# An antibody Fv against a Lachnospiraceae DUF551 protein

A tryptophan, set in a helix among tyrosines, is the landmark of this site on a DUF551 domain-containing protein from Lachnospiraceae. The surrounding surface mixes aromatic and charged side chains across strands and loops.

Target sequence: MDVKKTKVESLDIIVTMMEDKPYYRIKYKEIGSDHFCIGYSSYRLDYVLEWKKQYFELVESEAGAGWGWIPCSERLPENAMNVIAQFSDGTVTELRYAGNGIFEGIYEYSTRVIIAWMPLPEPYEGE

Starting Fv: VH: QVQLVQSGAEMKKPGASVKVSCKASGYTFTYREIHWVRQAPGQGLEWMGWIDLDDGDTNYAQKFQDWVTMTRDTSINTAYMELRLRSDDTAVYYCARDLGPTPGDQNVDWGQGTLVTVSS VL: DIQMTQSPSFLSASVGDRVTITCRASQGIYNLLAWYQQKPGKAPKLLIYAAKRLQRGVPSRFGGSGSGTEFTLTISSLQPEDFATYYCQQGFLMAGTFGPGTKVEIK

Modelled complex:
């Protein structure tokens, strides 16, 4: 049977002790999900490992791989925060995201004008 | 296709034991746990425990820990549940393959049930 | 031990009604919840596994939702063959812990 793999952003094997016997479980989070799920489980770790290999694909975060522009059409910041924002004309500057699709600078800007954003970079730690 | 066929109805007295069989066909017997679930007349479902068919390990519900023994015979693809009976143990006893809500367990199959009647 | 409750215990409904049954666990069980349908004299039939995944061969009018501690089975348009008792089952600590059941009867 050709089984399509579930794409996940988190994929682990966890252990629940059932009496004094370890019970192995796949714990995963689908891409974009707000909650964890439990997948295949067994007292046999080799079964769980084989199932994990056959049915799941862990997808690395693009944000962790370098400059990670996030299109506003895909998602907005979860909380109010300062961000690096790109205007539709290509201009890039720091703005404050105020919630509800509003970015604050000299004026208030909507996602019609702000097309992408990313978190501020970590502070420089070199000399 | 998977089938679980249980042994026939039993009439017993308190203090006797009953051994219910569950013969599996249509899959590799040793890859699956067999669960035992009972249902008293007019009552809900009560999980009793399971047996790992590969190594014979068991996990019993606490209520049954001193009263039930689950075994298997892989040479004839059969699981057994033996229970030392009390007067309130009248029920239909079911075996079930891979019982559980986990993804990958969507092939749950039940036996037809075995009525065990305990009367004094 | 995980305590499972269901509400309502009984419900009277007509063909075509939308029916909602709730199951609650005493602690978080992730998505490890199944729903079963049982008719008198028959073994239970799996309807929903992993909280919301429909078992093969089960009509699309059945749906499951929820995670953690609260779960719901919905029948969008009740059919004559849907009058039965419905059980939830958690699979987090010991597979086979069932709720007390919800009987769906003809109004």
């Amino acid at each position: 049977m050709d089984v399509k793999k579930t794409k996940v952003e988190s994929l682990d094997i966890i252990v629940t002790m059932m009496e004094d016997k370890p019970y192995y479980r796949i714990k995963y989070k689908e891409i974009g999900s707000d909650h964890f799920c439990i997948g295949y489980s067994s007292y046999r770790l080799d079964y769980v490992l084989e199932w994990k290999k056959q049915y799941f694909e862990l997808v690395e975060s693009e944000a962790g791989a370098g400059w990670g522009w996030i299109p506003c059409s895909e998602r907005l910041p979860e909380n109010a925060m300062n961000v690096i924002a790109q205007f539709s004309d290509g201009t890039v500057t720091e703005l404050r995201y105020a919630g509800n699709g509003i970015f604050e600078g000299i004026y208030e800007y909507s996602t019609r004008v702000i097309i992408a954003w990313m978190p501020l970079p970590e502070p420089y730690e070199g000399e | 296709q998977v089938q679980l066929v249980q042994s026939g109805a039993e009439m017993k007295k308190p203090g006797a034991s009953v051994k219910v069989s569950c013969k599996a066909s249509g899959y590799t017997f040793t890859y699956r746990e067999i669960h035992w679930v009972r249902q008293a007349p007019g009552q809900g479902l009560e999980w009793m425990g399971w047996i790992d068919l590969d190594d014979g390990d068991t996990n019993y519900a606490q209520k049954f820990q001193d009263w039930v023994t689950m075994t298997r015979d892989t040479s004839i693809n059969t699981a057994y549940m033996e229970l030392r009976l009390r007067s309130d143990d009248t029920a239909v006893y079911y075996c079930a393959r891979d019982l559980g809500p986990t993804p990958g367990d969507q092939n749950v199959d039940w036996g037809q049930g075995t009525l065990v009647t305990v009367s004094s | 031990d995980i305590q499972m409750t269901q509400s309502p215990s009984f419900l009277s409904a007509s063909v075509g009604d939308r029916v909602t049954i709730t199951c609650r666990a005493s602690q978080g069980i992730y998505n490890l919840l199944a729903w079963y349908q049982q008719k008198p004299g028959k073994a239970p039939k799996l309807l929903i596994y992993a909280a919301k995944r429909l078992q093969r061969g089960v009509p699309s009018r059945f749906g499951g939702s929820g995670s953690g501690t609260e779960f719901t089975l919905t029948i969008s348009s009740l059919q004559p063959e849907d009058f039965a008792t419905y059980y939830c089952q958690q699979g987090f600590l010991m597979a086979g812990t069932f709720g007390p059941g919800t009987k769906v009867e003809i109004k």

All structures and outcomes here were predicted, and none was measured. Binder residues are marked HC (heavy chain) or LC (light chain) and numbered sequentially along each chain. Each variant was built on, and compared with, the best design so far, called the reference.

## The light-chain loops and the target's strands

Variant 1, HC T102K with LC Y30D/N31L/F92W, was likely a poorer binder than the starting Fv, which stayed the reference. Neither could be placed on the target with confidence, so there were no contacts to explain the difference.

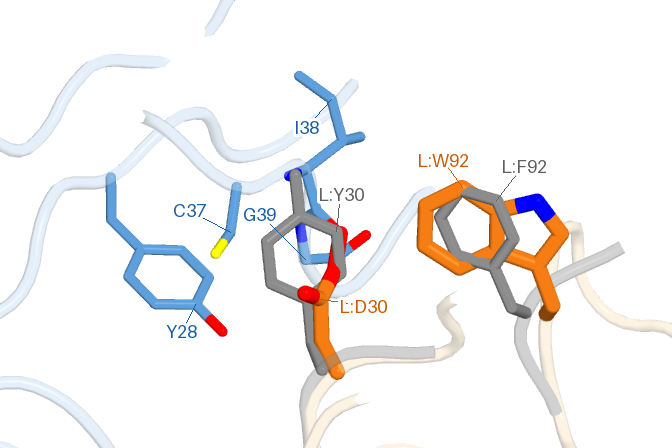
LC Y30D/F92W near target Y28, C37, I38 and G39, with the old binder overlaid on the variant's pose; in the close-ups, old side chains are gray, new ones orange and target residues blue. Dashes in these pictures mark polar contacts in a single prediction; some don't hold up in repeat predictions, and the text doesn't count them.

With LC F92Y/M94P included, variant 2 was predicted to outbind the reference by a wide margin, and replaced it. A defined pose appeared. In CDR-L3, LC Y92 lay against target R25 and hydrogen-bonded to it through its own backbone, while LC P94 nestled among target M18, Y23 and Y43. Proline suits such a nonpolar patch and may also have stiffened the loop, though the two substitutions share the credit.

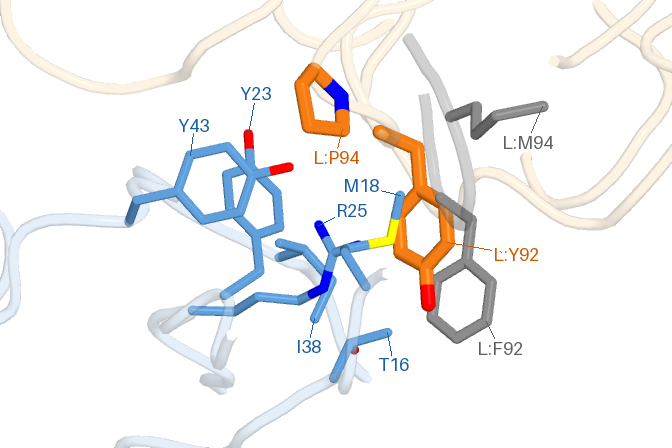
LC F92Y/M94P with target T16, M18, Y23, R25, I38 and Y43.

## The helical face and the charged contacts

The model said HC R32S/D105S, variant 3, weakened the interface. HC R32 in CDR-H1 had rested on target W51, as arginines often do on aromatic rings, whereas serine only grazed target Y47. In CDR-H3, HC S105 gave up the aspartate's contact with target Y55, and HC P103 left target Y28. The shorter side chains probably could not reach the helical face.

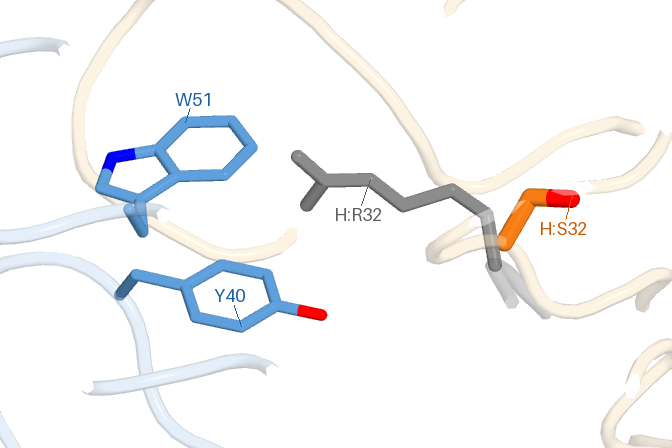
HC R32S with target Y40 and W51.

Variant 4, HC R32I/D55S with LC L32I/R53H, was likely a weaker binder than the reference. HC I32 found no lasting partner, while LC I32 met target I38 just as leucine had. Three salt bridges disappeared: HC D55 to target R44, LC R53 to target E30, and the unchanged HC D57 to target K21. Lost charge pairing is a plausible explanation.

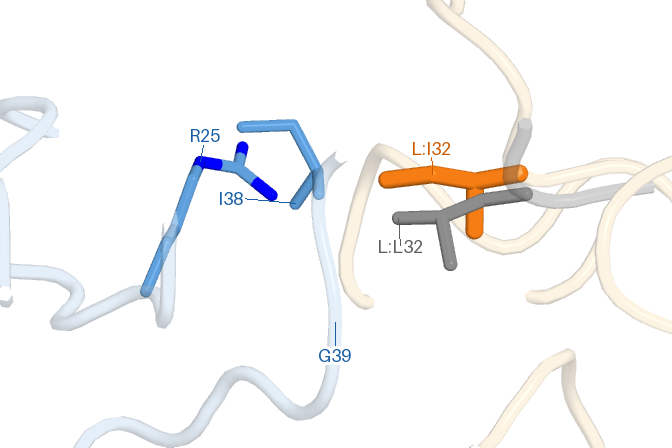
LC L32I with target R25, I38 and G39.

Carrying HC Y31E/D57W and LC Y30R/Y92F, variant 5 was expected to fall far short of the reference. Its pose became uncertain. HC Y31 had hydrogen-bonded to target E50, which a glutamate would tend to repel, and HC D57 had paired with target K21. LC Y30 had covered target F36, C37 and I38, and LC Y92 had lain on target R25. Any of these four changes could have mattered.

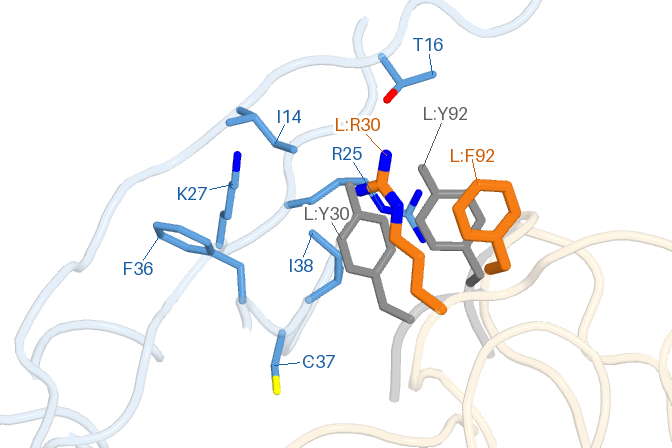
LC Y30R/Y92F with target I14, T16, R25, K27, F36, C37 and I38.

## CDR-H3 and the light-chain contacts

In the model, variant 6, HC T102S/G104R/D105G with LC L32Q, strengthened the interface, and it became the reference. The contacts did not explain why. HC S102 traded threonine's packing against target G39 and Y40 for a glancing touch on target Y55. Neither HC R104 nor HC G105 held a steady contact, and HC P103 left target Y28. LC Q32 kept the leucine's place against target I38.

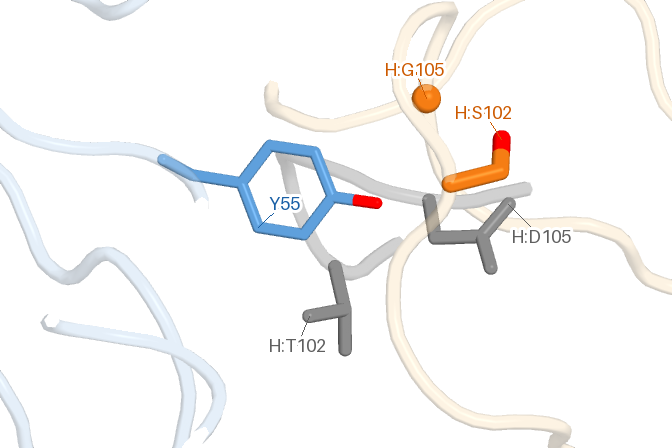
HC T102S/D105G near target Y55, with the old binder overlaid on the variant's pose.

LC N31F/Y92K made variant 7 likely a far poorer binder than the reference. No reliable pose remained. LC N31 had sat against target C37 and hydrogen-bonded to target Y28 and the backbone of target I38, bonds a phenylalanine side chain cannot make. Lysine at LC 92 replaced the ring lying on target R25 and I38 with a positive charge, which the arginine may have repelled.

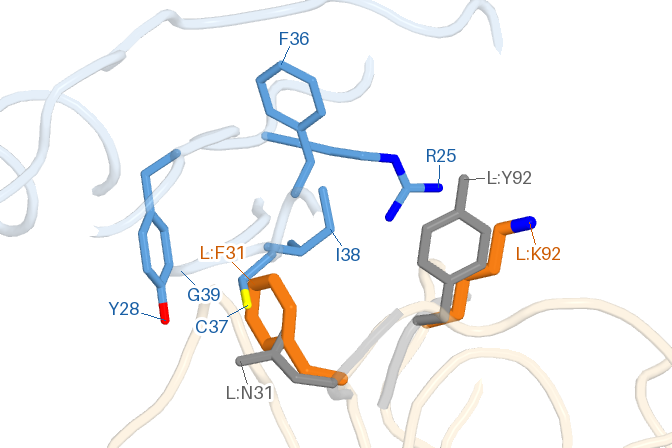
LC N31F/Y92K with target R25, Y28, F36, C37, I38 and G39, with the variant overlaid on the earlier design's pose.

With HC N59V and LC Y92S, variant 8 was predicted to underperform the reference badly. HC V59 made fuller contact with target Y43 than asparagine had. LC S92 kept the backbone hydrogen bond to target R25 and added another bond to it, but lost the packing against target R25 and I38. I would infer that hydrogen bonding could not replace the ring, although the valine was not tested separately.

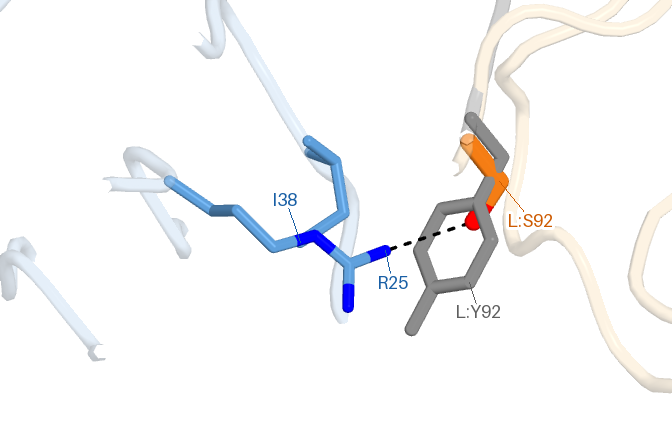
LC Y92S with target R25 and I38.

The model said HC G100P/S102V, variant 9, improved the interface, and both substitutions passed into the reference. Glycine had made no steady contact, but HC P100 settled against target W51 and Y55, with HC V102 just brushing the tryptophan. HC R104 now hydrogen-bonded to target Y23 and the backbone of target S41, and lay against target S42. Proline fits well on aromatic faces, and a more constrained loop may have positioned the arginine.

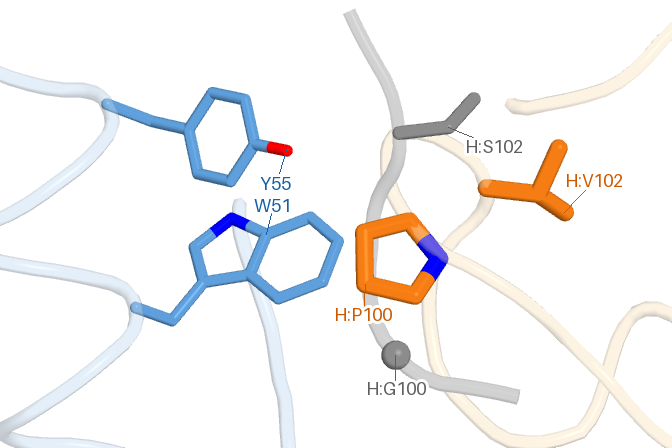
HC G100P/S102V with target W51 and Y55, with the old binder overlaid on the variant's pose.

## The CDR3 loops and the aromatic surface

Variant 10, HC P103E with LC P94D, was likely a much weaker binder than the reference. HC P103 had rested on target Y40, but glutamate went instead to target Y28 and F56. LC D94 stayed by target Y23 and Y43, hydrogen-bonding to the latter, but lost target M18. HC R32 also lost target Y47 and its salt bridge to target E50, and HC P100 left target W51. The new polar bonds apparently could not repay these losses.

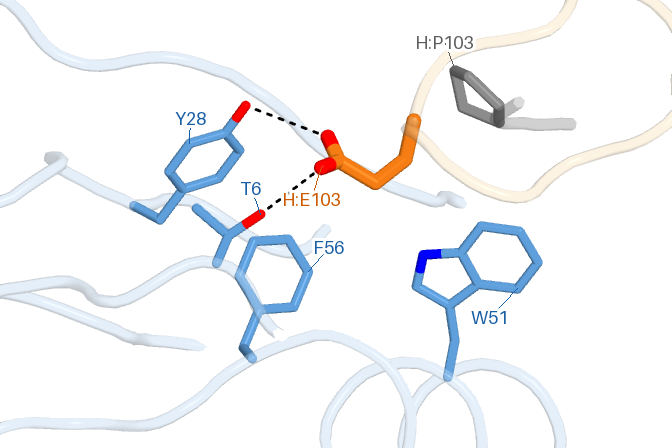
HC P103E with target T6, Y28, W51 and F56, with the old binder overlaid on the variant's pose.

With LC Y92F/P94G, variant 11 was expected to trail the reference by a long way. It could not be docked with confidence. Glycine offered no side chain to target M18, Y23 and Y43, and probably loosened CDR-L3. Phenylalanine removed only a hydroxyl from the ring beside target R25 and I38, and the cost of that alone remained unknown.

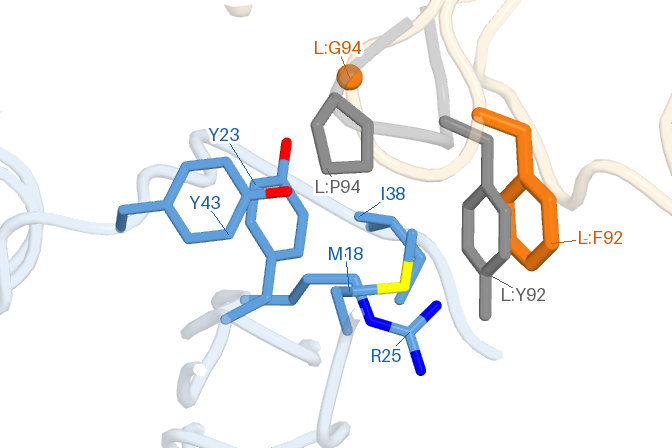
LC Y92F/P94G with target M18, Y23, R25, I38 and Y43.

The model said HC R32S/P100T, variant 12, greatly weakened the interface. HC R32 had hydrogen-bonded to target Y40, lain along target Y47 and paired with target E50, whereas serine only skimmed Y47. HC T100 did not maintain the proline's contacts with target W51 and Y55. HC Y31 picked up target Y47, seemingly too little to offset two lost holds on the helical face.

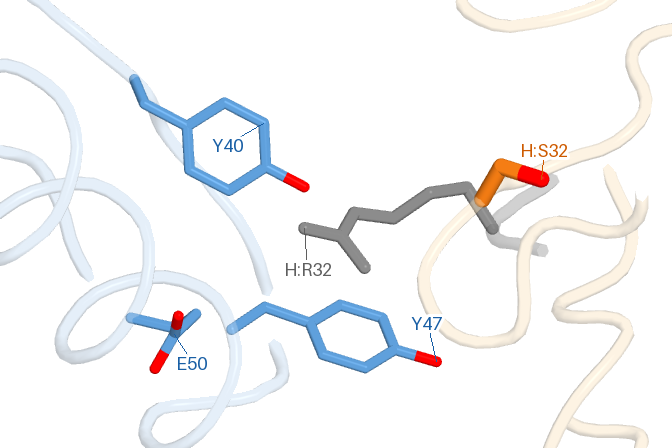
HC R32S with target Y40, Y47 and E50.

Variant 13, HC W50F/R104D with LC N31V/Y92D, was likely a far poorer binder than the reference. The pose shifted. HC F50 still met target Y43, but HC D104 exchanged the arginine's network around target Y23 and S41 for target W51 and F56. LC V31 lost target C37 and I38, and LC D92 formed a salt bridge with target R25 in place of the ring's packing. HC R32 moved from target Y40, Y47 and E50 onto W51. Fresh contacts from HC N59 to target Y43 and HC V102 to target Y40 apparently did not compensate.

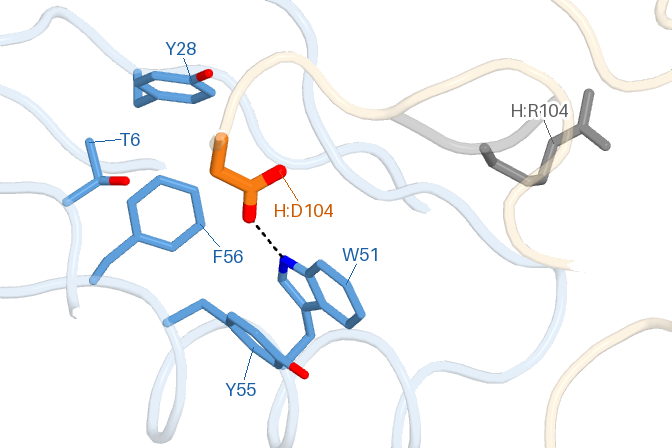
HC R104D with target T6, Y28, W51, Y55 and F56, with the old binder overlaid on the variant's pose.

Bearing HC D55E/R104K and LC Y30E/P94G, variant 14 was predicted to bind far less well than the reference. Its placement was unreliable. The HC substitutions preserved charge but altered the geometry offered to target R44, and to target Y23 and S41. The LC substitutions removed the rings that had met target F36 and I38, and target M18, Y23 and Y43. The blame could not be apportioned.

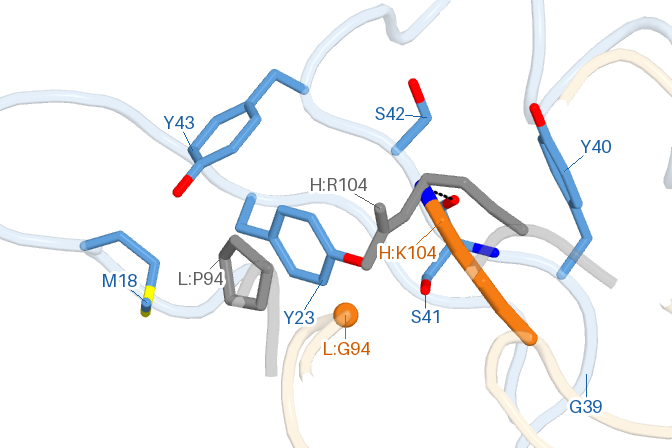
HC R104K and LC P94G with target M18, Y23, G39, Y40, S41, S42 and Y43.

In the model, HC P100R with LC N31T, variant 15, sharply weakened the interface. The binder moved, and HC R100 left target W51 and Y55 to hydrogen-bond with target Y23, which HC R104 relinquished. LC T31 lost target C37 and I38, HC R32 lost target Y40, and HC P101 lost target Y55. HC V102 gained target W51 and LC Q32 bonded to the backbone of target G39, but the new arrangement seemed a poorer fit.

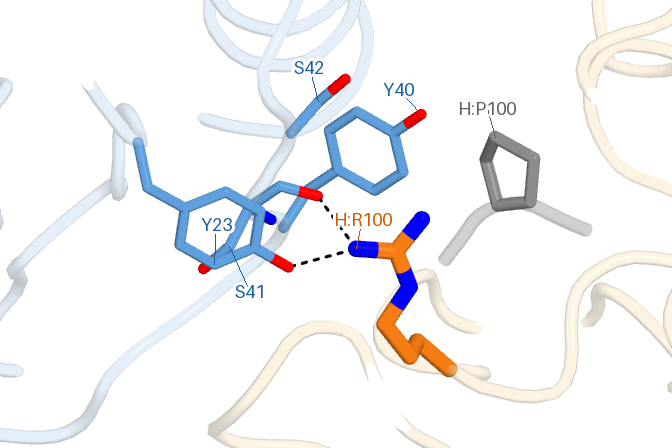
HC P100R with target Y23, Y40, S41 and S42, with the old binder overlaid on the variant's pose.

## The whole interface

Variant 9 was the best design overall, with a confident pose and far better predicted binding than the start. It carried HC G100P/T102V/G104R/D105G and LC L32Q/F92Y/M94P.

Final Fv: VH: QVQLVQSGAEMKKPGASVKVSCKASGYTFTYREIHWVRQAPGQGLEWMGWIDLDDGDTNYAQKFQDWVTMTRDTSINTAYMELRLRSDDTAVYYCARDLPPVPRGQNVDWGQGTLVTVSS VL: DIQMTQSPSFLSASVGDRVTITCRASQGIYNQLAWYQQKPGKAPKLLIYAAKRLQRGVPSRFGGSGSGTEFTLTISSLQPEDFATYYCQQGYLPAGTFGPGTKVEIK

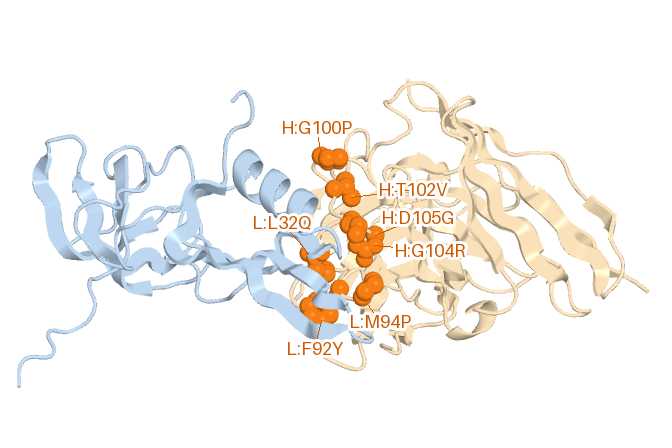
The final complex, with the target pale blue, the binder pale orange and side chains that differ from the start as orange spheres.

No substitution was tested alone, so each preference is an inference. On the strand side, the predictions favored tyrosine at LC 92 against target R25 and I38, and proline at LC 94 among target M18, Y23 and Y43. Beside these, they favored an aromatic LC Y30 over target F36 and I38, with the amides of LC N31 and Q32 bonding to the backbone of target I38.

In CDR-H3, they favored prolines at HC 100, 101 and 103 against target W51, Y55 and Y40, with HC R104 reaching target Y23 and S41. The preferred charge pattern set HC R32 opposite target E50, HC D52, D54 and D55 around target R44, and HC D57 by target K21, with HC W50 resting nearby on target Y43.

The predictions argued against shortening HC R32, stripping acids from CDR-H2, or replacing the interface prolines and tyrosines with small or charged residues, even where the replacement gained a hydrogen bond or salt bridge.